How can a small protein grip a surface where greasy side chains sit among charged ones? On this target, a metal-binding protein from Peptostreptococcaceae, Tyr30, Leu31 and Tyr35 offered nonpolar surface, while nearby Arg28 and Lys32 combined long carbon chains with positive tips. Every structure and outcome here was computed, and none was measured in an assay.

The target: MHSILDISKKYNIDAHVIKVDDIVVENRVYLKCAYGCKDFGKRLNCPPNIISIDEFRKILKEYEKALILIEKCNISENSDINDSWDILRKESFKKMIQIEKAAFNQGYHFAHLLRAGSCNECEKCEDICKKPHLRRFSPESVGINLTKTLKNISIEIDYKDTNKINIIGILLLY

The starting 79-residue minibinder: SRARQLARELAEFAASEEARQLLEEFRRAVRRAEERRERRVGEGRLSGEEYAEEFLKFIKRHRMGPRKAHLFLDFLLEN

Backbone model:
Amino acid sequence: MHSILDISKKYNIDAHVIKVDDIVVENRVYLKCAYGCKDFGKRLNCPPNIISIDEFRKILKEYEKALILIEKCNISENSDINDSWDILRKESFKKMIQIEKAAFNQGYHFAHLLRAGSCNECEKCEDICKKPHLRRFSPESVGINLTKTLKNISIEIDYKDTNKINIIGILLLY
Amino acid sequence: SRARQLARELAEFAASEEARQLLEEFRRAVRRAEERRERRVGEGRLSGEEYAEEFLKFIKRHRMGPRKAHLFLDFLLEN
Repeated sequence: MHSILDISKKYNIDAHVIKVDDIVVENRVYLKCAYGCKDFGKRLNCPPNIISIDEFRKILKEYEKALILIEKCNISENSDINDSWDILRKESFKKMIQIEKAAFNQGYHFAHLLRAGSCNECEKCEDICKKPHLRRFSPESVGINLTKTLKNISIEIDYKDTNKINIIGILLLY
Repeated sequence: SRARQLARELAEFAASEEARQLLEEFRRAVRRAEERRERRVGEGRLSGEEYAEEFLKFIKRHRMGPRKAHLFLDFLLEN
């Protein structure tokens, strides 16, 4: 555990140890994917191409601890926030996958990262994932209400600050 | 900026009596759907897909355009 937190700190990624019981799962979060996301049905890490929310609940019951990983990224005033989001979350994923790997190397052999947003590792998805080693659900795709989850652990994100983007992942540990 | 304008619109909507009333009405619609499901199959909890169907029916019934529907969705998921 301690060396995982040191690697996260080296990447300038805040890591918060939580109980899996603090993670809020709600079926209504499906709306964020089905109504609010351009990648619904187009990426293999998005509904309906993934496990159901109920099946994810069963997976969560096999874990006790997780890390909330938060990278706070500054953006310039004149940047397009959507383009910045896609670039920054892809770079953040590279760091977070290394944190997952570090957890595996320390004996957490079922460590599993939930990544920020839809997969953008390929230009488009085919019927079978070409990079399964990088395929990761997002928290919202499996029904996690991030806002309520962060509130349970007293973390507040200032969404009014238009000069920052918060990249949030969840690392299931054990 | 566009991001600042959207944030102000969400804040104004979230503070409105209309948003509170829509939230209460949608929660009642969901409860009724859960009751029907309970009678039909013995389990009331809607799947994600069934929730999305209720949301689409609700925004159509209230004649919400795409922008208002997205404001309501954001408000709904925070409450």

Each mutant was compared with the parent sequence, the best design up to that point. Substituted residues belong to the binder, and the partners they touch belong to the target.

We begin with A3M/R45E. Ala3 grazed target Thr162, and Arg45 formed a salt bridge with Asp54, close to the like-charged Arg57. The pair was predicted to be tolerated, and the parent stayed. Met3 reached Ile81, while Glu45 only brushed Asn27. Either the bridge was worth little or the methionine made up for it.

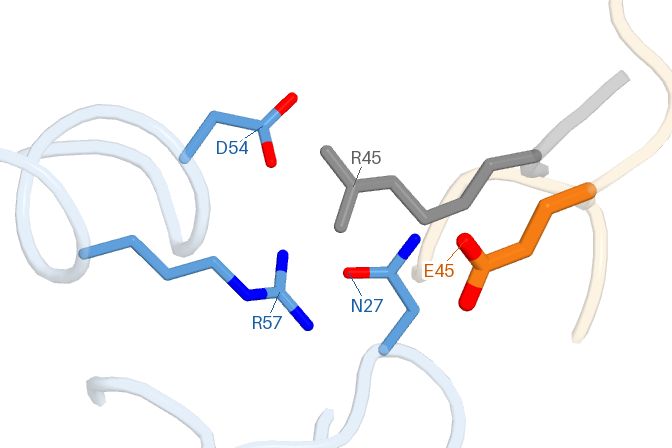
R45E near target Asn27, Asp54 and Arg57, with the old side chain gray, the new one orange and target residues blue. In every panel, a dashed line is a polar contact in that particular model; only those that persist from model to model count as bonds in the text.

In G48L/L77Y, Gly48 had skimmed Asn27 and Tyr30, while Leu77 had rested against Arg28 and Lys32, with a backbone hydrogen bond to Asn145. This mutant ranked far worse. It could not be placed reliably on the target, perhaps because one or both larger side chains lacked room.

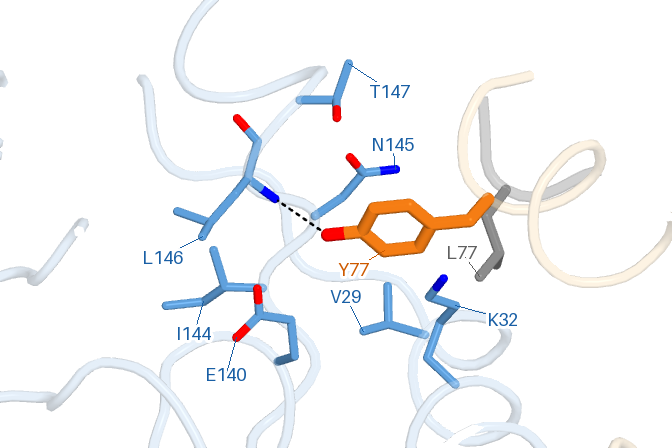
L77Y with target Val29, Lys32, Asn145 and their neighbors.

G48W/Y51W/P66V changed that same glycine, along with Tyr51, which lay against Arg28 and Leu31, and Pro66, which grazed Tyr35. Computed binding fell steeply, again without a dependable pose. Crowding by the tryptophans was a plausible cause, though losing the proline could also have mattered.

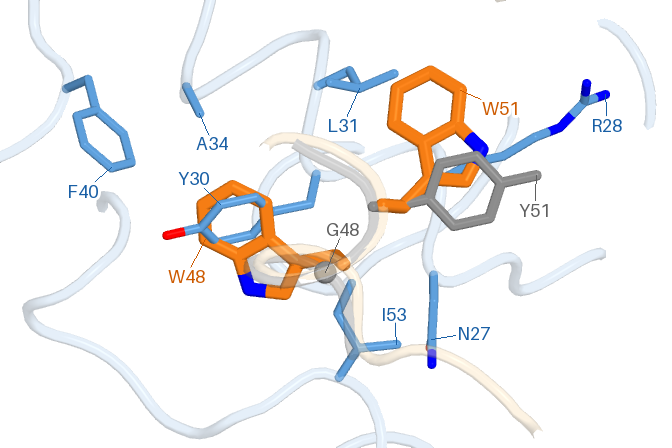
Y51W and G48W overlaid on the parent's pose, near target Asn27, Arg28, Tyr30 and Leu31.

G44P/I59K altered a loop glycine with no lasting target contact and an isoleucine that leaned on Tyr35. It was a far better predicted binder and became the parent. Pro44 made no steady contact either, and Lys59 still lay against Tyr35. Elsewhere, binder Tyr51 reached Asn27, and binder Ala52 gained a backbone hydrogen bond to Tyr35. Proline may have stiffened the loop, and lysine may have suited a partly exposed spot, but their effects were not separated.

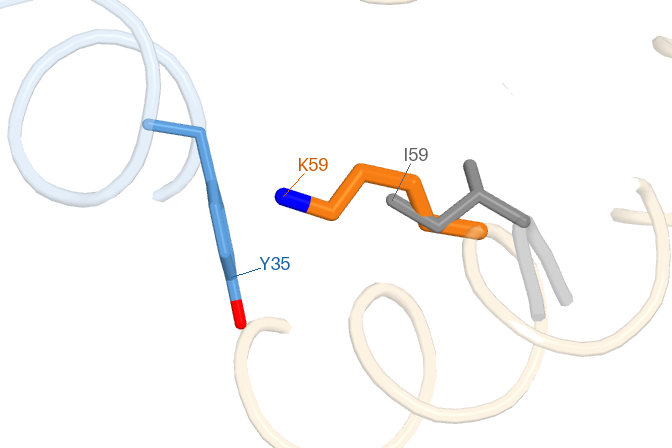
I59K beside target Tyr35.

F26Y/F55Q replaced two phenylalanines, both touching Leu31 and Phe55 also touching Tyr35. The pair was predicted to be severely damaging. Tyr26 kept only a slight contact with Leu31, while Gln55 retained both partners. Polar groups were probably costly to bury in this nonpolar patch.

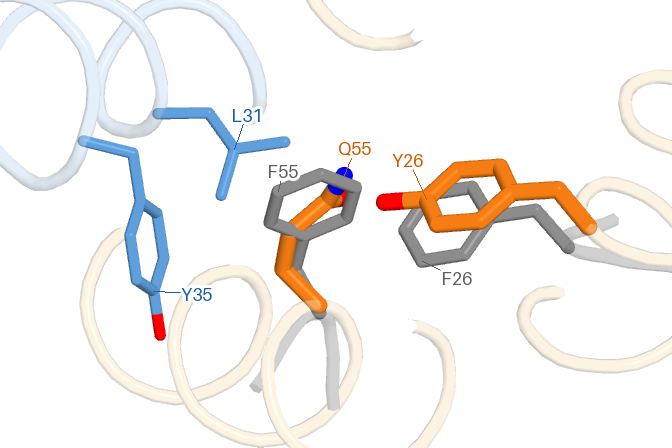
F55Q and F26Y with target Leu31 and Tyr35.

With E49M/L73D, the old glutamate had lain along Tyr30 and the old leucine against Leu31. The mutant ranked far below its parent, and no trustworthy pose emerged. Aspartate's charge beside Leu31 was the likelier culprit, though it was not tested alone.

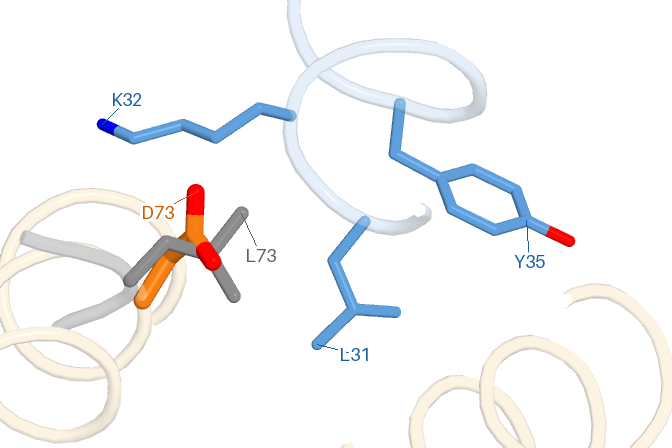
L73D with target Leu31, Lys32 and Tyr35.

S1I/L73I revisited that leucine, together with a terminal serine that had no stable partner. Computed binding went up, and both substitutions were kept. Ile73 touched Lys32 and Tyr35 as well as Leu31, while Ile1 brushed Glu77 and Ile81. Isoleucine's branched shape may have fitted position 73 better, though the new terminus could have shared the credit.

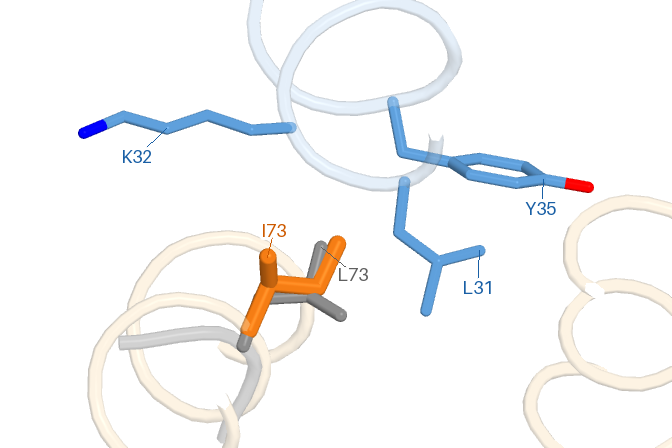
L73I with target Leu31, Lys32 and Tyr35.

G48T/L76D changed the glycine near Asn27 and Tyr30 and a leucine whose backbone hydrogen-bonded to Arg28. The result was a much poorer predicted binder. Thr48 pressed against Asn27, Tyr30 and Ile53, and Asp76 added a salt bridge to Arg28. However, binder Phe26, Glu49 and Tyr51 each lost a contact, and binder Arg27 came near the like-charged Arg28. A side chain at 48 may have nudged the binder out of its seat.

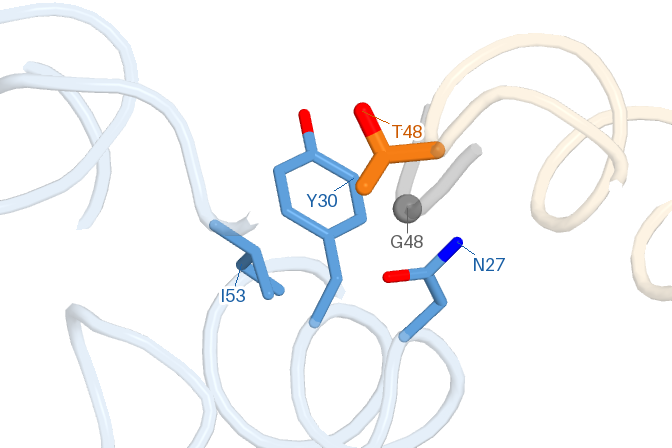
G48T with target Asn27, Tyr30 and Ile53.

Y51W/L76W enlarged Tyr51, by then touching Asn27, Arg28 and Leu31, and Leu76, with its backbone bond to Arg28. It ranked worse. Trp51 kept the same partners, and Trp76 added side-chain contact with Arg28, so the contacts did not explain the decline.

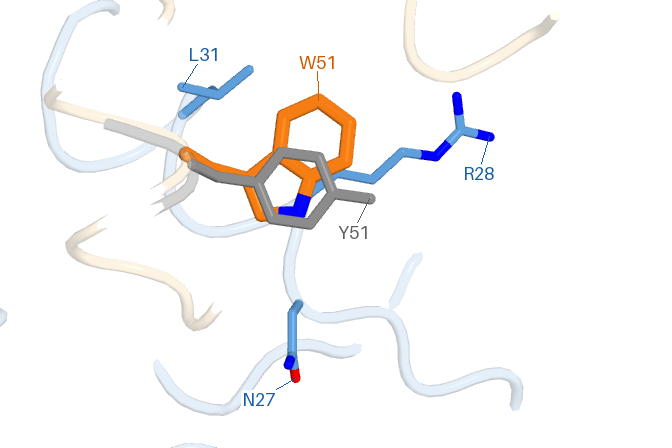
Y51W with target Asn27, Arg28 and Leu31.

Next came A3Y/A7R/S47T. Ala3 now touched Ile81, Ala7 had no regular partner, and Ser47 grazed Asn27. The combination was predicted to be advantageous and became the parent. Tyr3 nestled among Ile75, Ile81, Thr162 and Ile165, Arg7 lay along Tyr159 and Thr162, and Thr47 still only grazed Asn27. Binder Ile1 also gained backbone hydrogen bonds with Asp80 and Ile81. The longer side chains probably let the first helix grip a second patch that alanines could scarcely reach.

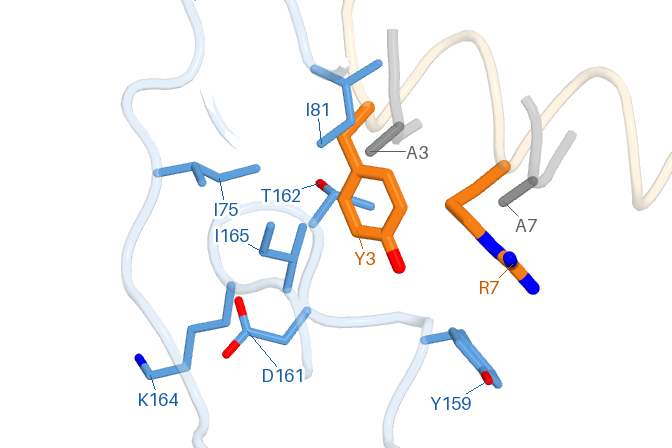
A3Y and A7R with target Ile75, Ile81, Tyr159, Thr162 and Ile165.

R45W/L76W replaced the arginine paired with Asp54 and the leucine bonded to Arg28. Computed binding dropped sharply. Trp76 touched Arg28 and Leu31, but Trp45 found no steady partner, and binder Ile1 and His70 lost hydrogen bonds to Asp80 and Tyr35. Both mutants carrying Trp76 had declined, so the lost salt bridge could not simply be blamed.

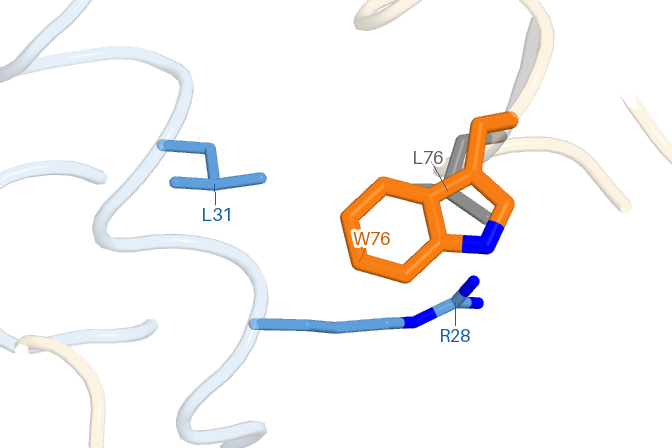
L76W with target Arg28 and Leu31.

In L46Q/F55L, Leu46 had made a backbone hydrogen bond to Asn27, and Phe55 had covered Leu31 and Tyr35. This pair ranked far worse. Those contacts survived, but at the second patch Ile1 lost its hydrogen bonds and Tyr3 lost Ile75. Leucine, like glutamine earlier, may have been an inadequate replacement for the broad ring at 55.

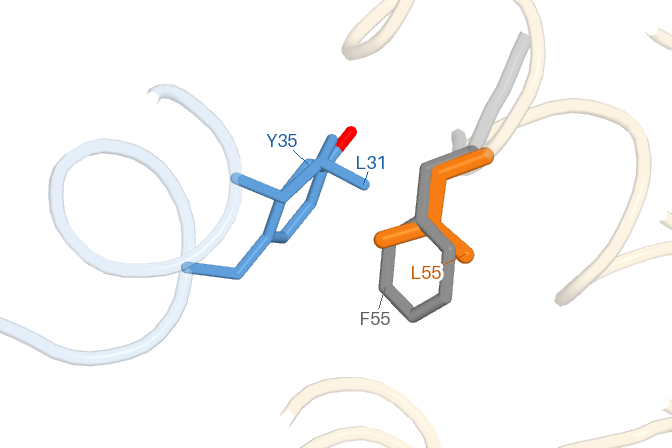
F55L with target Leu31 and Tyr35.

L46V/L56M/L77V changed three leucines: Leu46 bonded to Asn27, Leu56 skimmed Tyr35, and Leu77 touched Arg28, Val29 and Lys32. The trio was predicted to be highly damaging. Val46 and Met56 preserved their contacts, but Val77 no longer reached Arg28, and the same second-patch contacts disappeared. Shorter side chains may have shifted the whole binder.

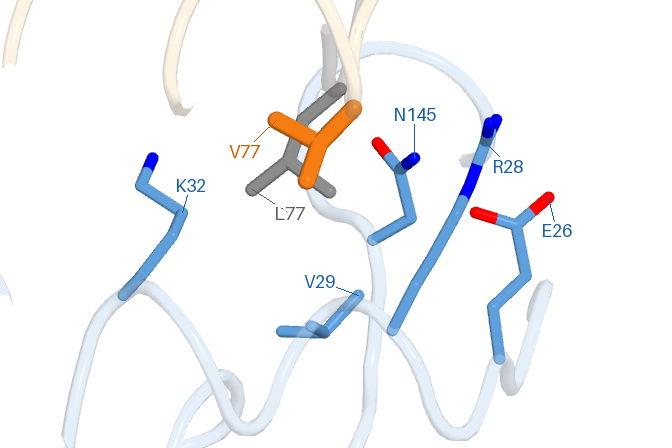
L77V with target Glu26, Arg28, Val29, Lys32 and Asn145.

G48H/L77T returned to the glycine skimming Tyr30 and the leucine spanning Arg28, Val29 and Lys32. It was a far poorer predicted binder. His48 met Tyr30, Ser52 and Ile53, Thr77 lost Val29, and the second patch loosened again. Added bulk at 48 and a smaller, more polar residue at 77 were both plausible causes.

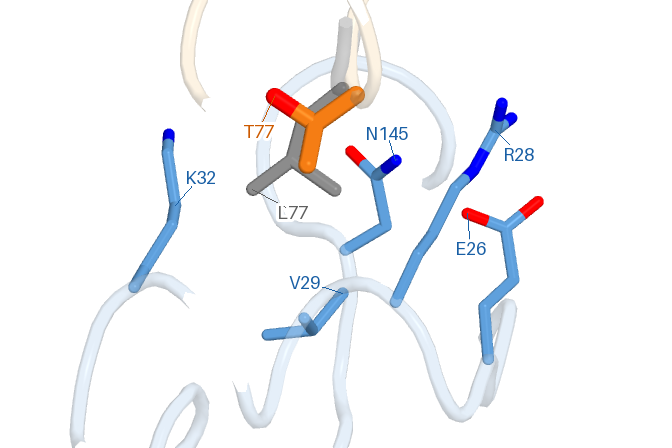
L77T with target Glu26, Arg28, Val29, Lys32 and Asn145.

R45I/I73A replaced Asp54's salt-bridge partner and the isoleucine set among Leu31, Lys32 and Tyr35. Computed binding went down a long way. Ile45 merely brushed Asn27, Ala73 held no steady contact, and the second patch again weakened. Since Arg45 had once been replaced without a net penalty, a gap at 73 seemed the likelier explanation.

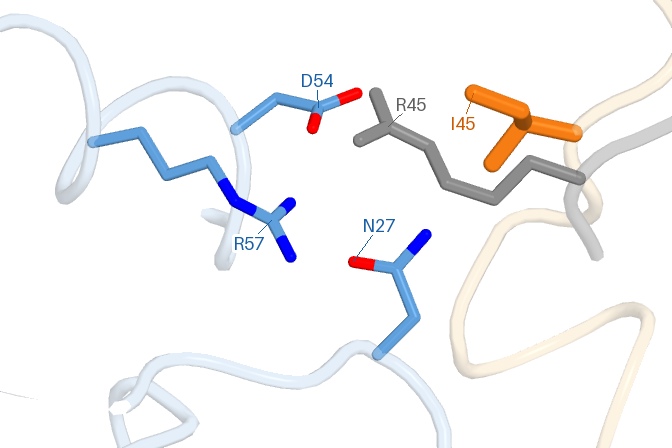
R45I near target Asn27, Asp54 and Arg57.

In R2Q/A52L, Arg2 had rested on Asn78, and Ala52 had touched Tyr30 while hydrogen-bonding through its backbone to Tyr35. The mutant ranked worse. Gln2 only grazed Asp80 and Ile81. Leu52 reached Tyr30, Leu31 and Ala34 but lost the hydrogen bond, and Ile1 lost its bonds too. The extra nonpolar contact apparently did not repay those losses.

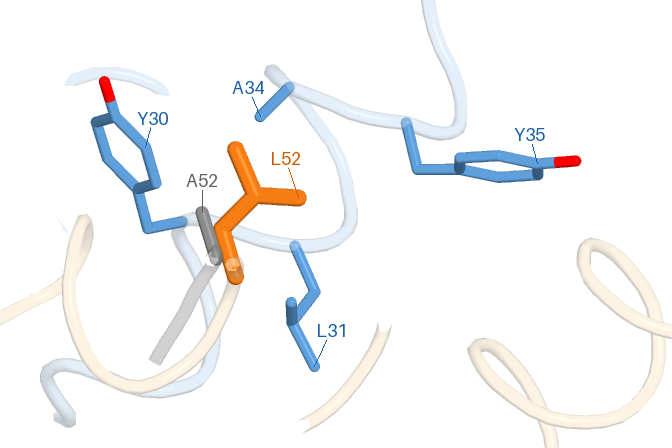
A52L with target Tyr30, Leu31, Ala34 and Tyr35.

Y3M/L77A changed the tyrosine lodged among Ile75, Ile81, Thr162 and Ile165 and the leucine over Arg28, Val29 and Lys32. It ranked far below the parent. Met3 retained only Ile81, and Ala77 only the backbone bond to Asn145. Thinning both patches at once probably caused the fall.

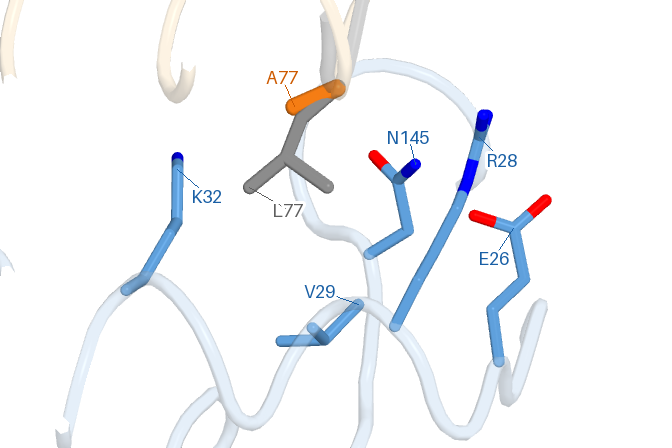
L77A with target Glu26, Arg28, Val29, Lys32 and Asn145.

The best design carried S1I/A3Y/A7R/G44P/S47T/I59K/L73I. It was a far better predicted binder than the start, with a confidently modelled interface.

Its sequence: IRYRQLRRELAEFAASEEARQLLEEFRRAVRRAEERRERRVGEPRLTGEEYAEEFLKFKKRHRMGPRKAHLFIDFLLEN

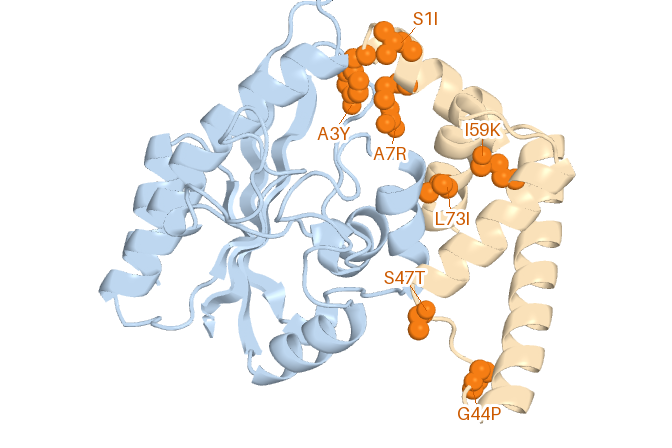
The final complex, with the target pale blue, the binder pale orange and the side chains that differ from the start as orange spheres.

What, then, did this target want? Substitutions always came in groups, so each preference is an inference. The predictions favored close-fitting nonpolar side chains over target Leu31 and Tyr35, supplied by binder Phe26, Phe55 and Ile73, with Tyr51 alongside and Leu77 spanning Arg28, Val29 and Lys32. At the second patch, they favored an aromatic ring at binder position 3 among the target's isoleucines and a long side chain, arginine, at 7. They also favored Pro44 together with Lys59, small residues at 48 and 52, and intact backbone hydrogen bonds from positions 1, 46, 52, 76 and 77.

The predictions argued against any side chain at 48, polar groups against Leu31, tryptophan at 51 or 76, and shrinking 55, 73 or 77. An added salt bridge or a larger contact was no guarantee of better computed binding, especially when contacts elsewhere slipped.